# Substitutions in an antibody against a Deinococcus PqqD family protein

The target is a PqqD family protein from Deinococcus: MTRRCLRGASIVCGMDTKMIWTTTPEVMATELPDAVVILDEGGEMYQLSGVARAIWLALPADLETLTATVTAQFEVGVQAAQADISAFLSEMTQKGLLTQSG

The starting antibody Fv, with heavy (HC) and light (LC) chains each numbered sequentially: VH: QVQLVQSGAEVKKPGASVKVSCKASGYTFTNYGISWVRQAPGQGIEWMGWINPLTGNTNYAQKVQGRVTMTTDRSTSTAYMDLRSLRSDDTAVYYCARDKEVTEFLIPYNSKFDVWGQGTTVTVSS VL: DVVMTQSPLSLPVTLGQPASISCRSSQSLDPFESLSLLNWFQQRPGQSPRRLIYKFSERASGVPDRFSGSGSGTDFTLKISRVEAEDVGFYYCMQFSIGSSTFGGGTKVEIK

The predicted pose of the binder on its target:
């Protein structure tokens, strides 16, 4: 956990510390042409497609890398890409499918 | 308490259609997928398909593709399964079951089946 | 598609004794290479099915430790170490594979 870099809890925003998202170790995945199918620790299978698929396949990565990945593959601006990425990372972290470090 | 209550038994002739209802209560209807399964006399359980009540998206088993339509009515928290062109081998008990929670990015790929309806017997005979 | 075959179809058991139910798949199930799963369900008389075992061998929440799942490849087993009266009912295996999900035909467990 990189809570030292969270807003309101740290003044180290100017330091060269990057937040990296990675898949949770117990999560398994397979790539299909139009999807990624993942299997979580609790035995639940899910499908990721579109932007979600692209983000997952780019992990582990920081926000800069994810933004570049999405804008290169989809006709979206940087702000729209970062909104999608932030929503995805939040949901996946809440579901225990990703972890972050920095 | 989470509950799924299905419509009553149906007797149909070959070539007809049947529409089975499944009324949900005790939870937020649009937060969970609904699956339909059936069990023919003396046989195992067969999965028929799945619907996302929020979006209306469906996924049907190949065996019934083209003959089945699954829908929901959010105002009554009710799921429906309409099976057309009935044949004698469609005789079965049909169940609805609550599947796993639907989310913005995660599309359920397998079924959890945590709450089941009581079943609806459909008999297809000439 | 993937066919699941259970045996025996009927399993009369003596209270307090072990019981074993077999499930065989027509294709190998491999969680790492193909993200395939095997679950076990219990359906007590007059009740809806409930999940007992997920991911081949993991007990679902609230399932007693007398239930265990094992096996790999195409051969899987559900064991009840000491059968209790409440264990009467039907047991089903179910596989999930990419593009396929199917149940076994079921095994009736009854007290003799």
């Amino acid at each position: 956990m990189t809570r030292r870099c969270l807003r309101g809890a740290s003044i180290v925003c100017g330091m060269d510390t990057k937040m990296i998202w990675t898949t949770t170790p117990e999560v398994m995945a397979t790539e299909l042409p139009d999807a990624v199918v993942i299997l979580d620790e609790g035995g639940e299978m899910y499908q990721l497609s579109g932007v979600a698929r692209a983000i997952w396949l780019a992990l582990p990565a920081d926000l800069e890398t994810l933004t570049a990945t999405v804008t290169a593959q989809f006709e979206v601006g940087v702000q729209a890409a970062q909104a999608d990425i932030s929503a995805f990372l939040s949901e996946m972290t809440q579901k225990g499918l990703l972890t972050q470090s920095g | 308490q989470v509950q799924l209550v299905q419509s009553g038994a149906e007797v149909k002739k070959p070539g007809a259609s049947v529409k089975v209802s499944c009324k949900a209560s005790g939870y937020t209807f649009t937060n969970y997928g609904i699956s339909w399964v059936r069990q023919a006399p003396g046989q195992g359980i067969e999965w028929m398909g799945w619907i996302n009540p929020l979006t209306g998206n469906t996924n049907y088993a190949q065996k019934v593709q083209g003959r089945v339509t699954m829908t929901t009515d959010r105002s009554t928290s009710t799921a429906y399964m309409d099976l057309r062109s009935l044949r004698s081998d469609d005789t079965a008990v049909y169940y609805c079951a609550r599947d796993k929670e639907v989310t913005e990015f995660l599309i359920p790929y397998n079924s959890k089946f945590d709450v089941w309806g009581q079943g609806t017997t459909v008999t297809v005979s000439s | 598609d993937v066919v699941m075959t259970q045996s025996p179809l009927s399993l009369p058991v003596t209270l307090g004794q072990p019981a074993s139910i077999s499930c065989r798949s027509s294709q190998s199930l491999d969680p790492f290479e193909s993200l395939s799963l095997l679950n076990w369900f219990q359906q007590r008389p007059g009740q809806s099915p409930r999940r007992l075992i997920y991911k081949f061998s993991e007990r679902a929440s609230g399932v007693p430790d007398r239930f265990s799942g094992s096996g790999s490849g195409t051969d899987f087993t559900l064991k009840i170490s000491r059968v209790e009266a409440e264990d009467v009912g039907f047991y089903y295996c179910m596989q999930f594979s990419i593009g396929s999900s199917t149940f076994g035909g079921g095994t009736k467990v009854e007290i003799k």

All structures and binding effects here are computed rather than measured.

Round 1. Problem: Explain what HC Y109F does to predicted binding. Solution: It greatly impairs it, so the starting antibody remains the working design. This CDR-H3 residue keeps its backbone hydrogen bond with target M45 and still lies against target V37 and M45, but trades target Y46 for Q47. HC K100 no longer packs against target E44 and Y46, and LC R51 loses its salt bridge to target E44. These indirect losses may explain why removing one hydroxyl costs so much.

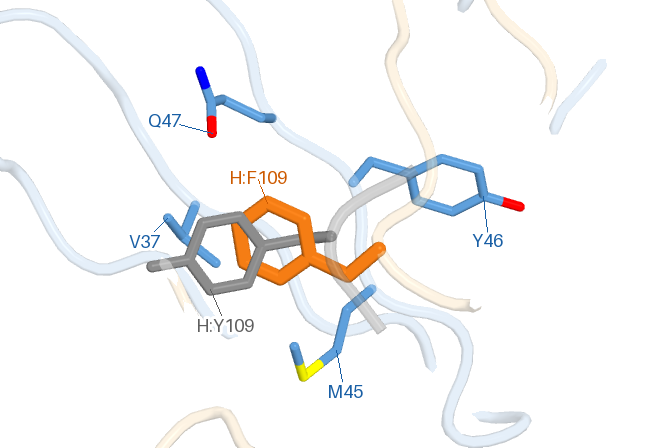
HC Y109F, with the old side chain in gray, the new one in orange, and target V37, M45, Y46 and Q47 in blue. These views use one predicted model apiece and draw its polar contacts as dashes; the text follows the consensus of the predictions, so the two can differ.

Round 2. Problem: Does LC L37F favour binding or disfavour it in the model? Solution: It is predicted to disfavour it strongly. In CDR-L1, leucine touches target L39 and M45, whereas phenylalanine keeps only M45. The salt bridge from LC R51 to target E44 and a backbone hydrogen bond from HC E104 to target E91 also disappear, suggesting that the larger ring unsettles the wider interface.

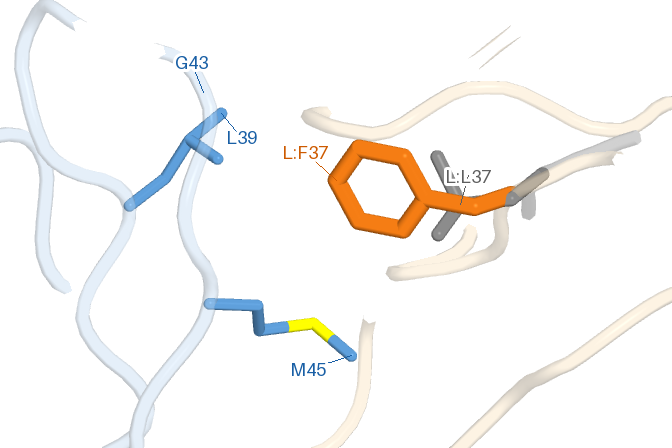
LC L37F near target L39, G43 and M45, with the old binder laid onto the new pose.

Round 3. Problem: What does LC L35F do to the computed strength of the complex? Solution: It weakens it. This CDR-L1 side chain leaves target T30 and V37 for L39 and M45. Although LC F32 picks up target V37 and I38, HC K100 loses its salt bridge to target E44. Leucine seems to fit the original patch better than a rigid aromatic ring does.

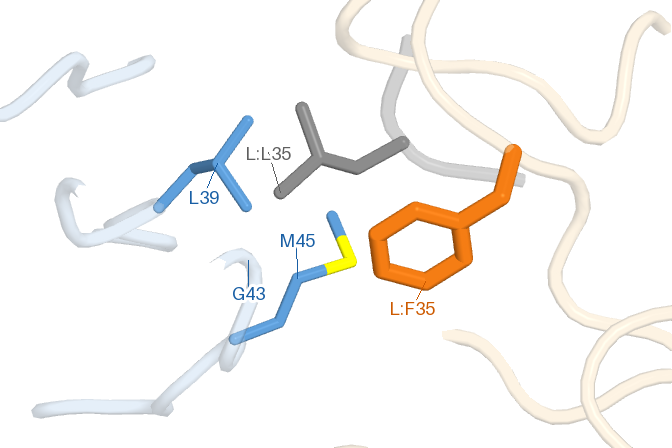
LC L35F near target L39, G43 and M45, with the old binder superimposed on the new pose.

Round 4. Problem: Is HC F105G predicted to improve on the working design? Solution: No, it is a step backward. The phenylalanine in CDR-H3 rests against target A52, A87, F88 and E91, all in helices. With glycine the antibody adopts a different pose, in which this position only grazes target V76, A80, A81 and D84. The ring probably anchors the loop, while glycine adds flexibility and has no side chain to bury.

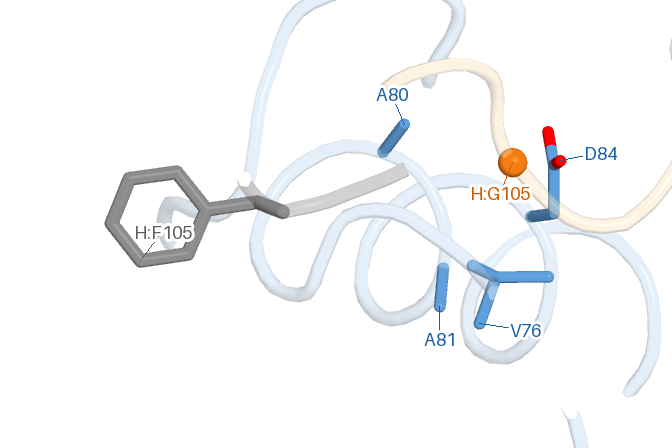
HC F105G near target V76, A80, A81 and D84, with the old binder laid onto the new pose.

Round 5. Problem: Explain how HC P108F affects modelled binding. Solution: It impairs it. The CDR-H3 proline only brushes target M45 and Y46, while phenylalanine presses against target Y46 and K95. Neighbouring residues gain contacts too, but HC K100 loses its hold on target E44 and Y46, salt bridge included. The added packing evidently does not guarantee a better design.

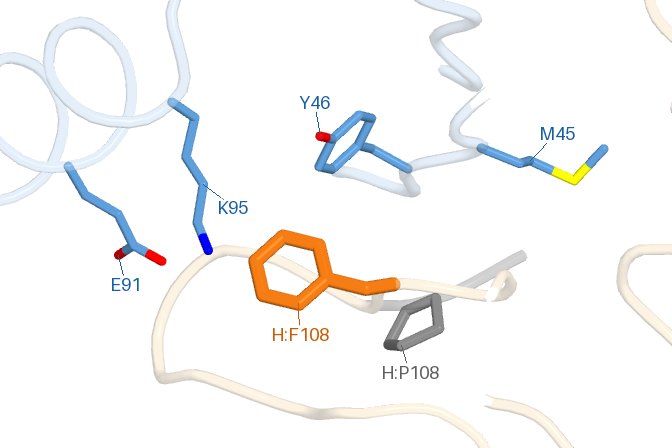
HC P108F beside target M45, Y46, E91 and K95.

Round 6. Problem: Is HC F105Y expected to favour binding or disfavour it? Solution: The prediction strongly disfavours it. No reliable pose emerges, so there are no new contacts to interpret. One possibility is that the largely nonpolar site around target A52, A87 and F88 cannot accommodate the extra hydroxyl.

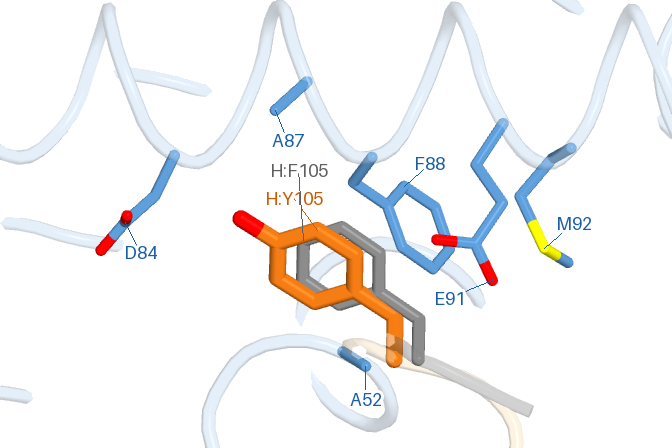
HC F105Y with target A52, D84, A87, F88, E91 and M92.

Round 7. Problem: What does HC P108L do to the predicted strength of the complex? Solution: It strengthens it, and the substitution enters the working design. Leucine settles against target Y46. HC F105 gains contact with target D84, HC L106 with target E91, and HC Y109 forms a hydrogen bond to target Q47, while HC K100 lets go of target E44 and Y46. The same surrounding changes accompany phenylalanine in round 5, so the difference probably lies in the side chain itself, with the smaller leucine fitting more easily.

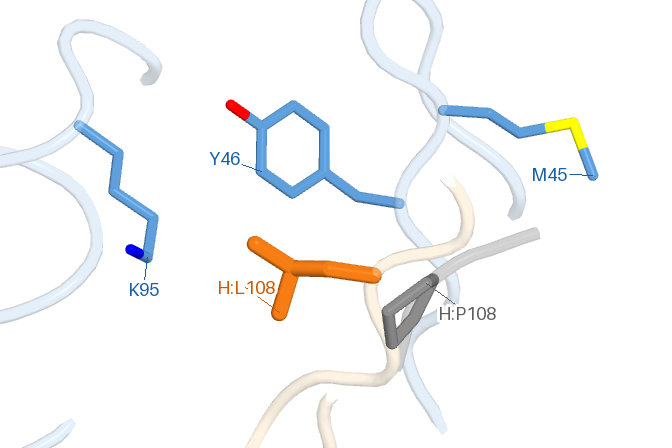
HC P108L beside target M45, Y46 and K95.

Round 8. Problem: Would you expect HC I107T to improve on the working design? Solution: No, it is a predicted step backward. The backbone hydrogen bond with target Q47 survives, but the packing against that residue is lost. Threonine is shorter and more polar than isoleucine, and probably covers less of the glutamine's carbon chain.

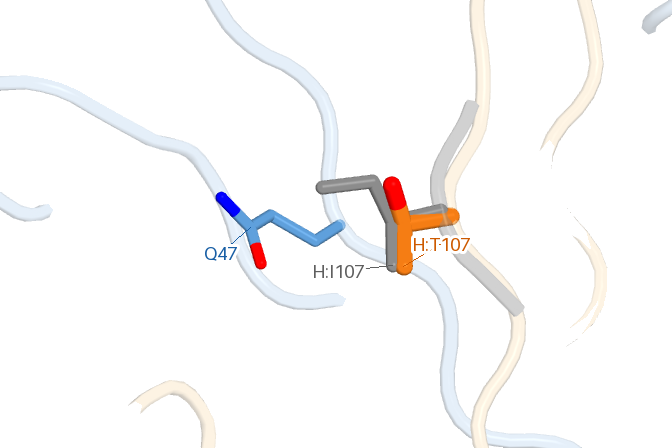
HC I107T beside target Q47.

Round 9. Problem: Explain what HC Y109A/LC L35I does to computed binding. Solution: It impairs it severely. Alanine keeps the backbone bond and packing with target M45 but loses tyrosine's hydrogen bond to target Q47. At LC position 35, leucine spans target T30, L32 and V37, whereas isoleucine reaches only V37. Both substitutions thin the interface, and their shares of the damage cannot be separated.

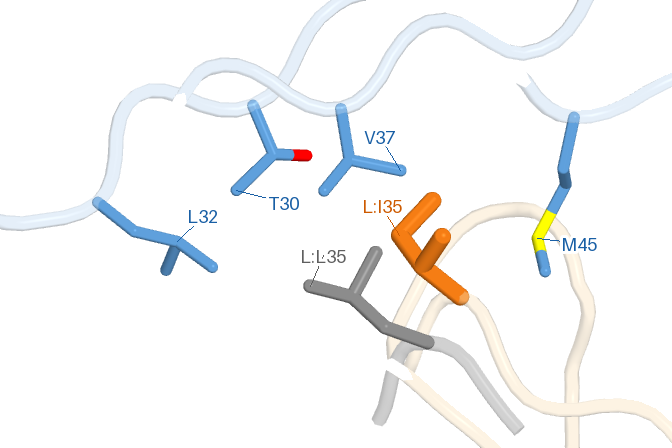
LC L35I beside target T30, L32, V37 and M45.

Round 10. Problem: Does HC Y109L/LC F32L favour binding or disfavour it in the model? Solution: It is predicted to favour it, and both substitutions are carried forward. HC L109 gives up the hydrogen bond to target Q47 but lies against target M45, Y46 and Q47, with its backbone bond intact. LC L32 touches target M28 and L39, just as phenylalanine does. Broader packing along the target strand may help, though neither substitution can be credited alone.

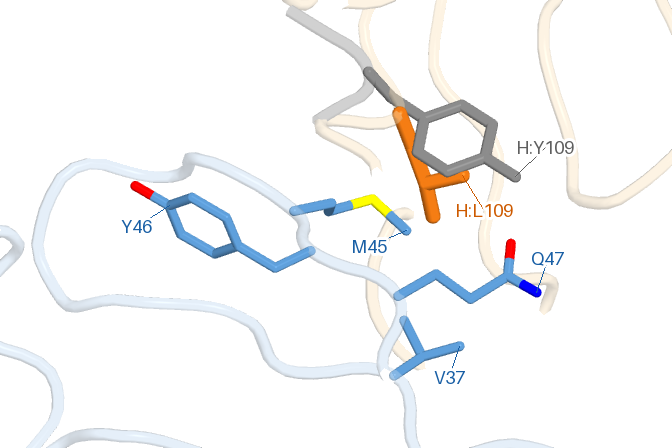
HC Y109L beside target V37, M45, Y46 and Q47.

Round 11. Problem: What does HC F105L do to the modelled strength of the complex? Solution: It weakens it greatly. Leucine retains target A87 and F88 but no longer reaches target A52 or D84. Taken with glycine and tyrosine, this suggests that the site prefers a ring of phenylalanine's size without a polar tip.

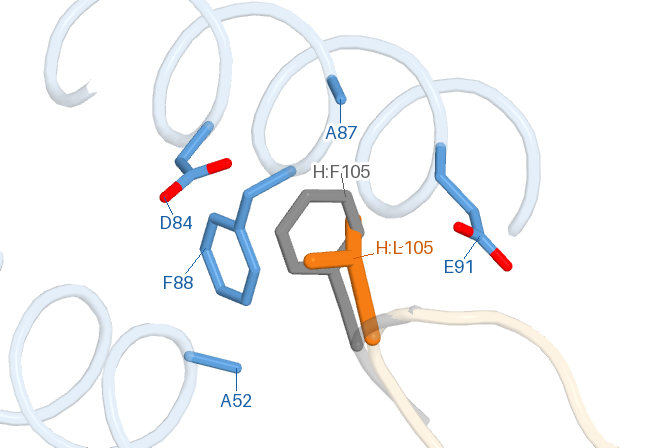
HC F105L among target A52, D84, A87, F88 and E91.

Round 12. Problem: Is HC L106W predicted to be an improvement on the working design? Solution: Yes, and it is kept. Tryptophan preserves contact with target Y46 and K95, gives up target L48 and M92, and replaces packing against target E91 with a hydrogen bond. HC N110 gains hydrogen bonds to the backbone of target G43 and M45, although HC T103 loses target E91 and HC F105 loses target A52. The indole may suit this mixed surface because it offers both a broad nonpolar face and a hydrogen bond donor.

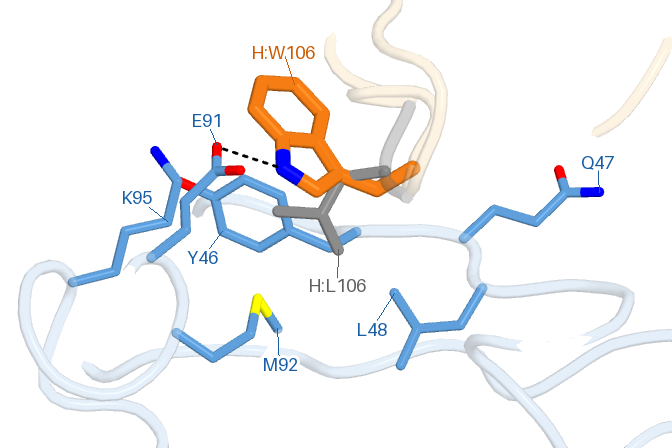
HC L106W among target Y46, Q47, L48, E91, M92 and K95.

Round 13. Problem: Explain what HC L108F does to predicted binding. Solution: It impairs it greatly. Both side chains touch target E44 and Y46, so the contacts do not explain the result. It does agree with round 5, where phenylalanine also fares poorly at this position.

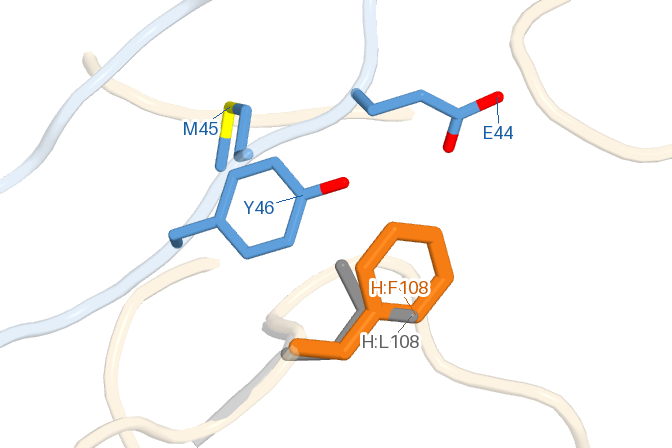
HC L108F beside target E44, M45 and Y46.

Round 14. Problem: Is LC L35T expected to favour binding or disfavour it? Solution: The model disfavours it. Threonine keeps target V37 but loses T30 and L32, and HC N110 loses its hydrogen bonds to the target backbone. Like isoleucine in round 9, threonine branches close to the main chain, and it seems to lack the shape needed to span this patch.

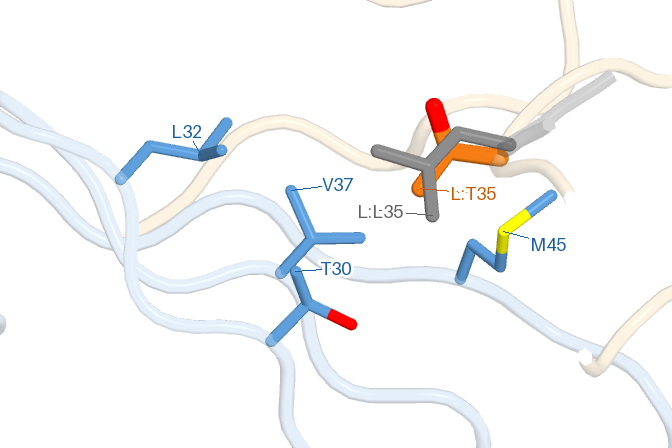
LC L35T beside target T30, L32, V37 and M45.

Round 15. Problem: What does HC L108N do to the computed strength of the complex? Solution: Nothing notable, so leucine stays. Asparagine still lies against target Y46 and exchanges packing with target E44 for a hydrogen bond, while HC N110 loses its bond to target G43. These changes may roughly cancel, suggesting that moderate size matters more here than hydrophobicity.

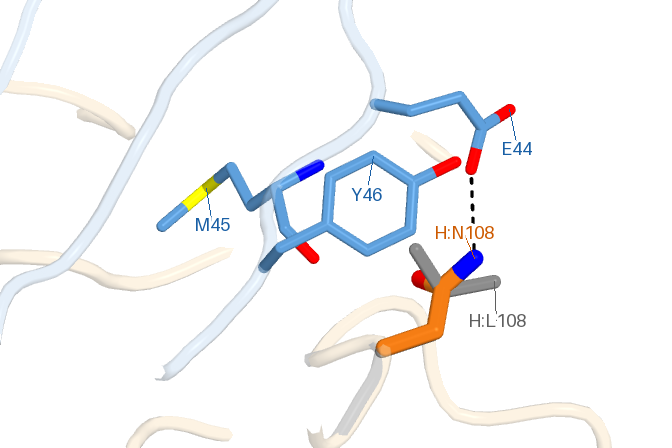
HC L108N beside target E44, M45 and Y46.

The best design carries HC L106W/P108L/Y109L and LC F32L, has a confidently modelled interface, and is predicted to bind far better than the start: VH: QVQLVQSGAEVKKPGASVKVSCKASGYTFTNYGISWVRQAPGQGIEWMGWINPLTGNTNYAQKVQGRVTMTTDRSTSTAYMDLRSLRSDDTAVYYCARDKEVTEFWILLNSKFDVWGQGTTVTVSS VL: DVVMTQSPLSLPVTLGQPASISCRSSQSLDPLESLSLLNWFQQRPGQSPRRLIYKFSERASGVPDRFSGSGSGTDFTLKISRVEAEDVGFYYCMQFSIGSSTFGGGTKVEIK

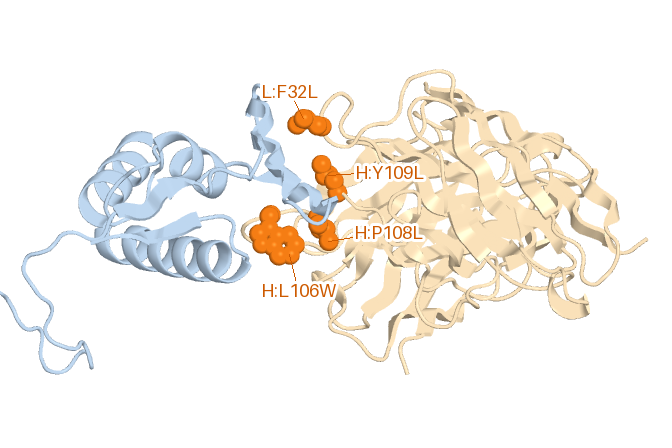
The whole final complex, with the target in pale blue, the binder in pale orange and the substituted side chains as orange spheres.

The predictions favour a binder whose CDR-H3 pairs with the target strand, through backbone hydrogen bonds from HC positions 107 and 109 to target Q47 and M45, while also reaching the helices. They favour phenylalanine at HC 105 against target A87 and F88, tryptophan at HC 106 among target Y46, E91 and K95, and isoleucine over threonine at HC 107. HC 108 does best with a medium-sized leucine or asparagine against target E44 and Y46. Leucines at HC 109 and LC 32 are supported as a pair, and leucines at LC 35 and LC 37 cover target T30, L32, V37 and M45.

The predictions argue against phenylalanine at HC 108, HC 109, LC 35 or LC 37, against glycine, leucine or tyrosine at HC 105, and against threonine at LC 35 or the combination HC Y109A/LC L35I.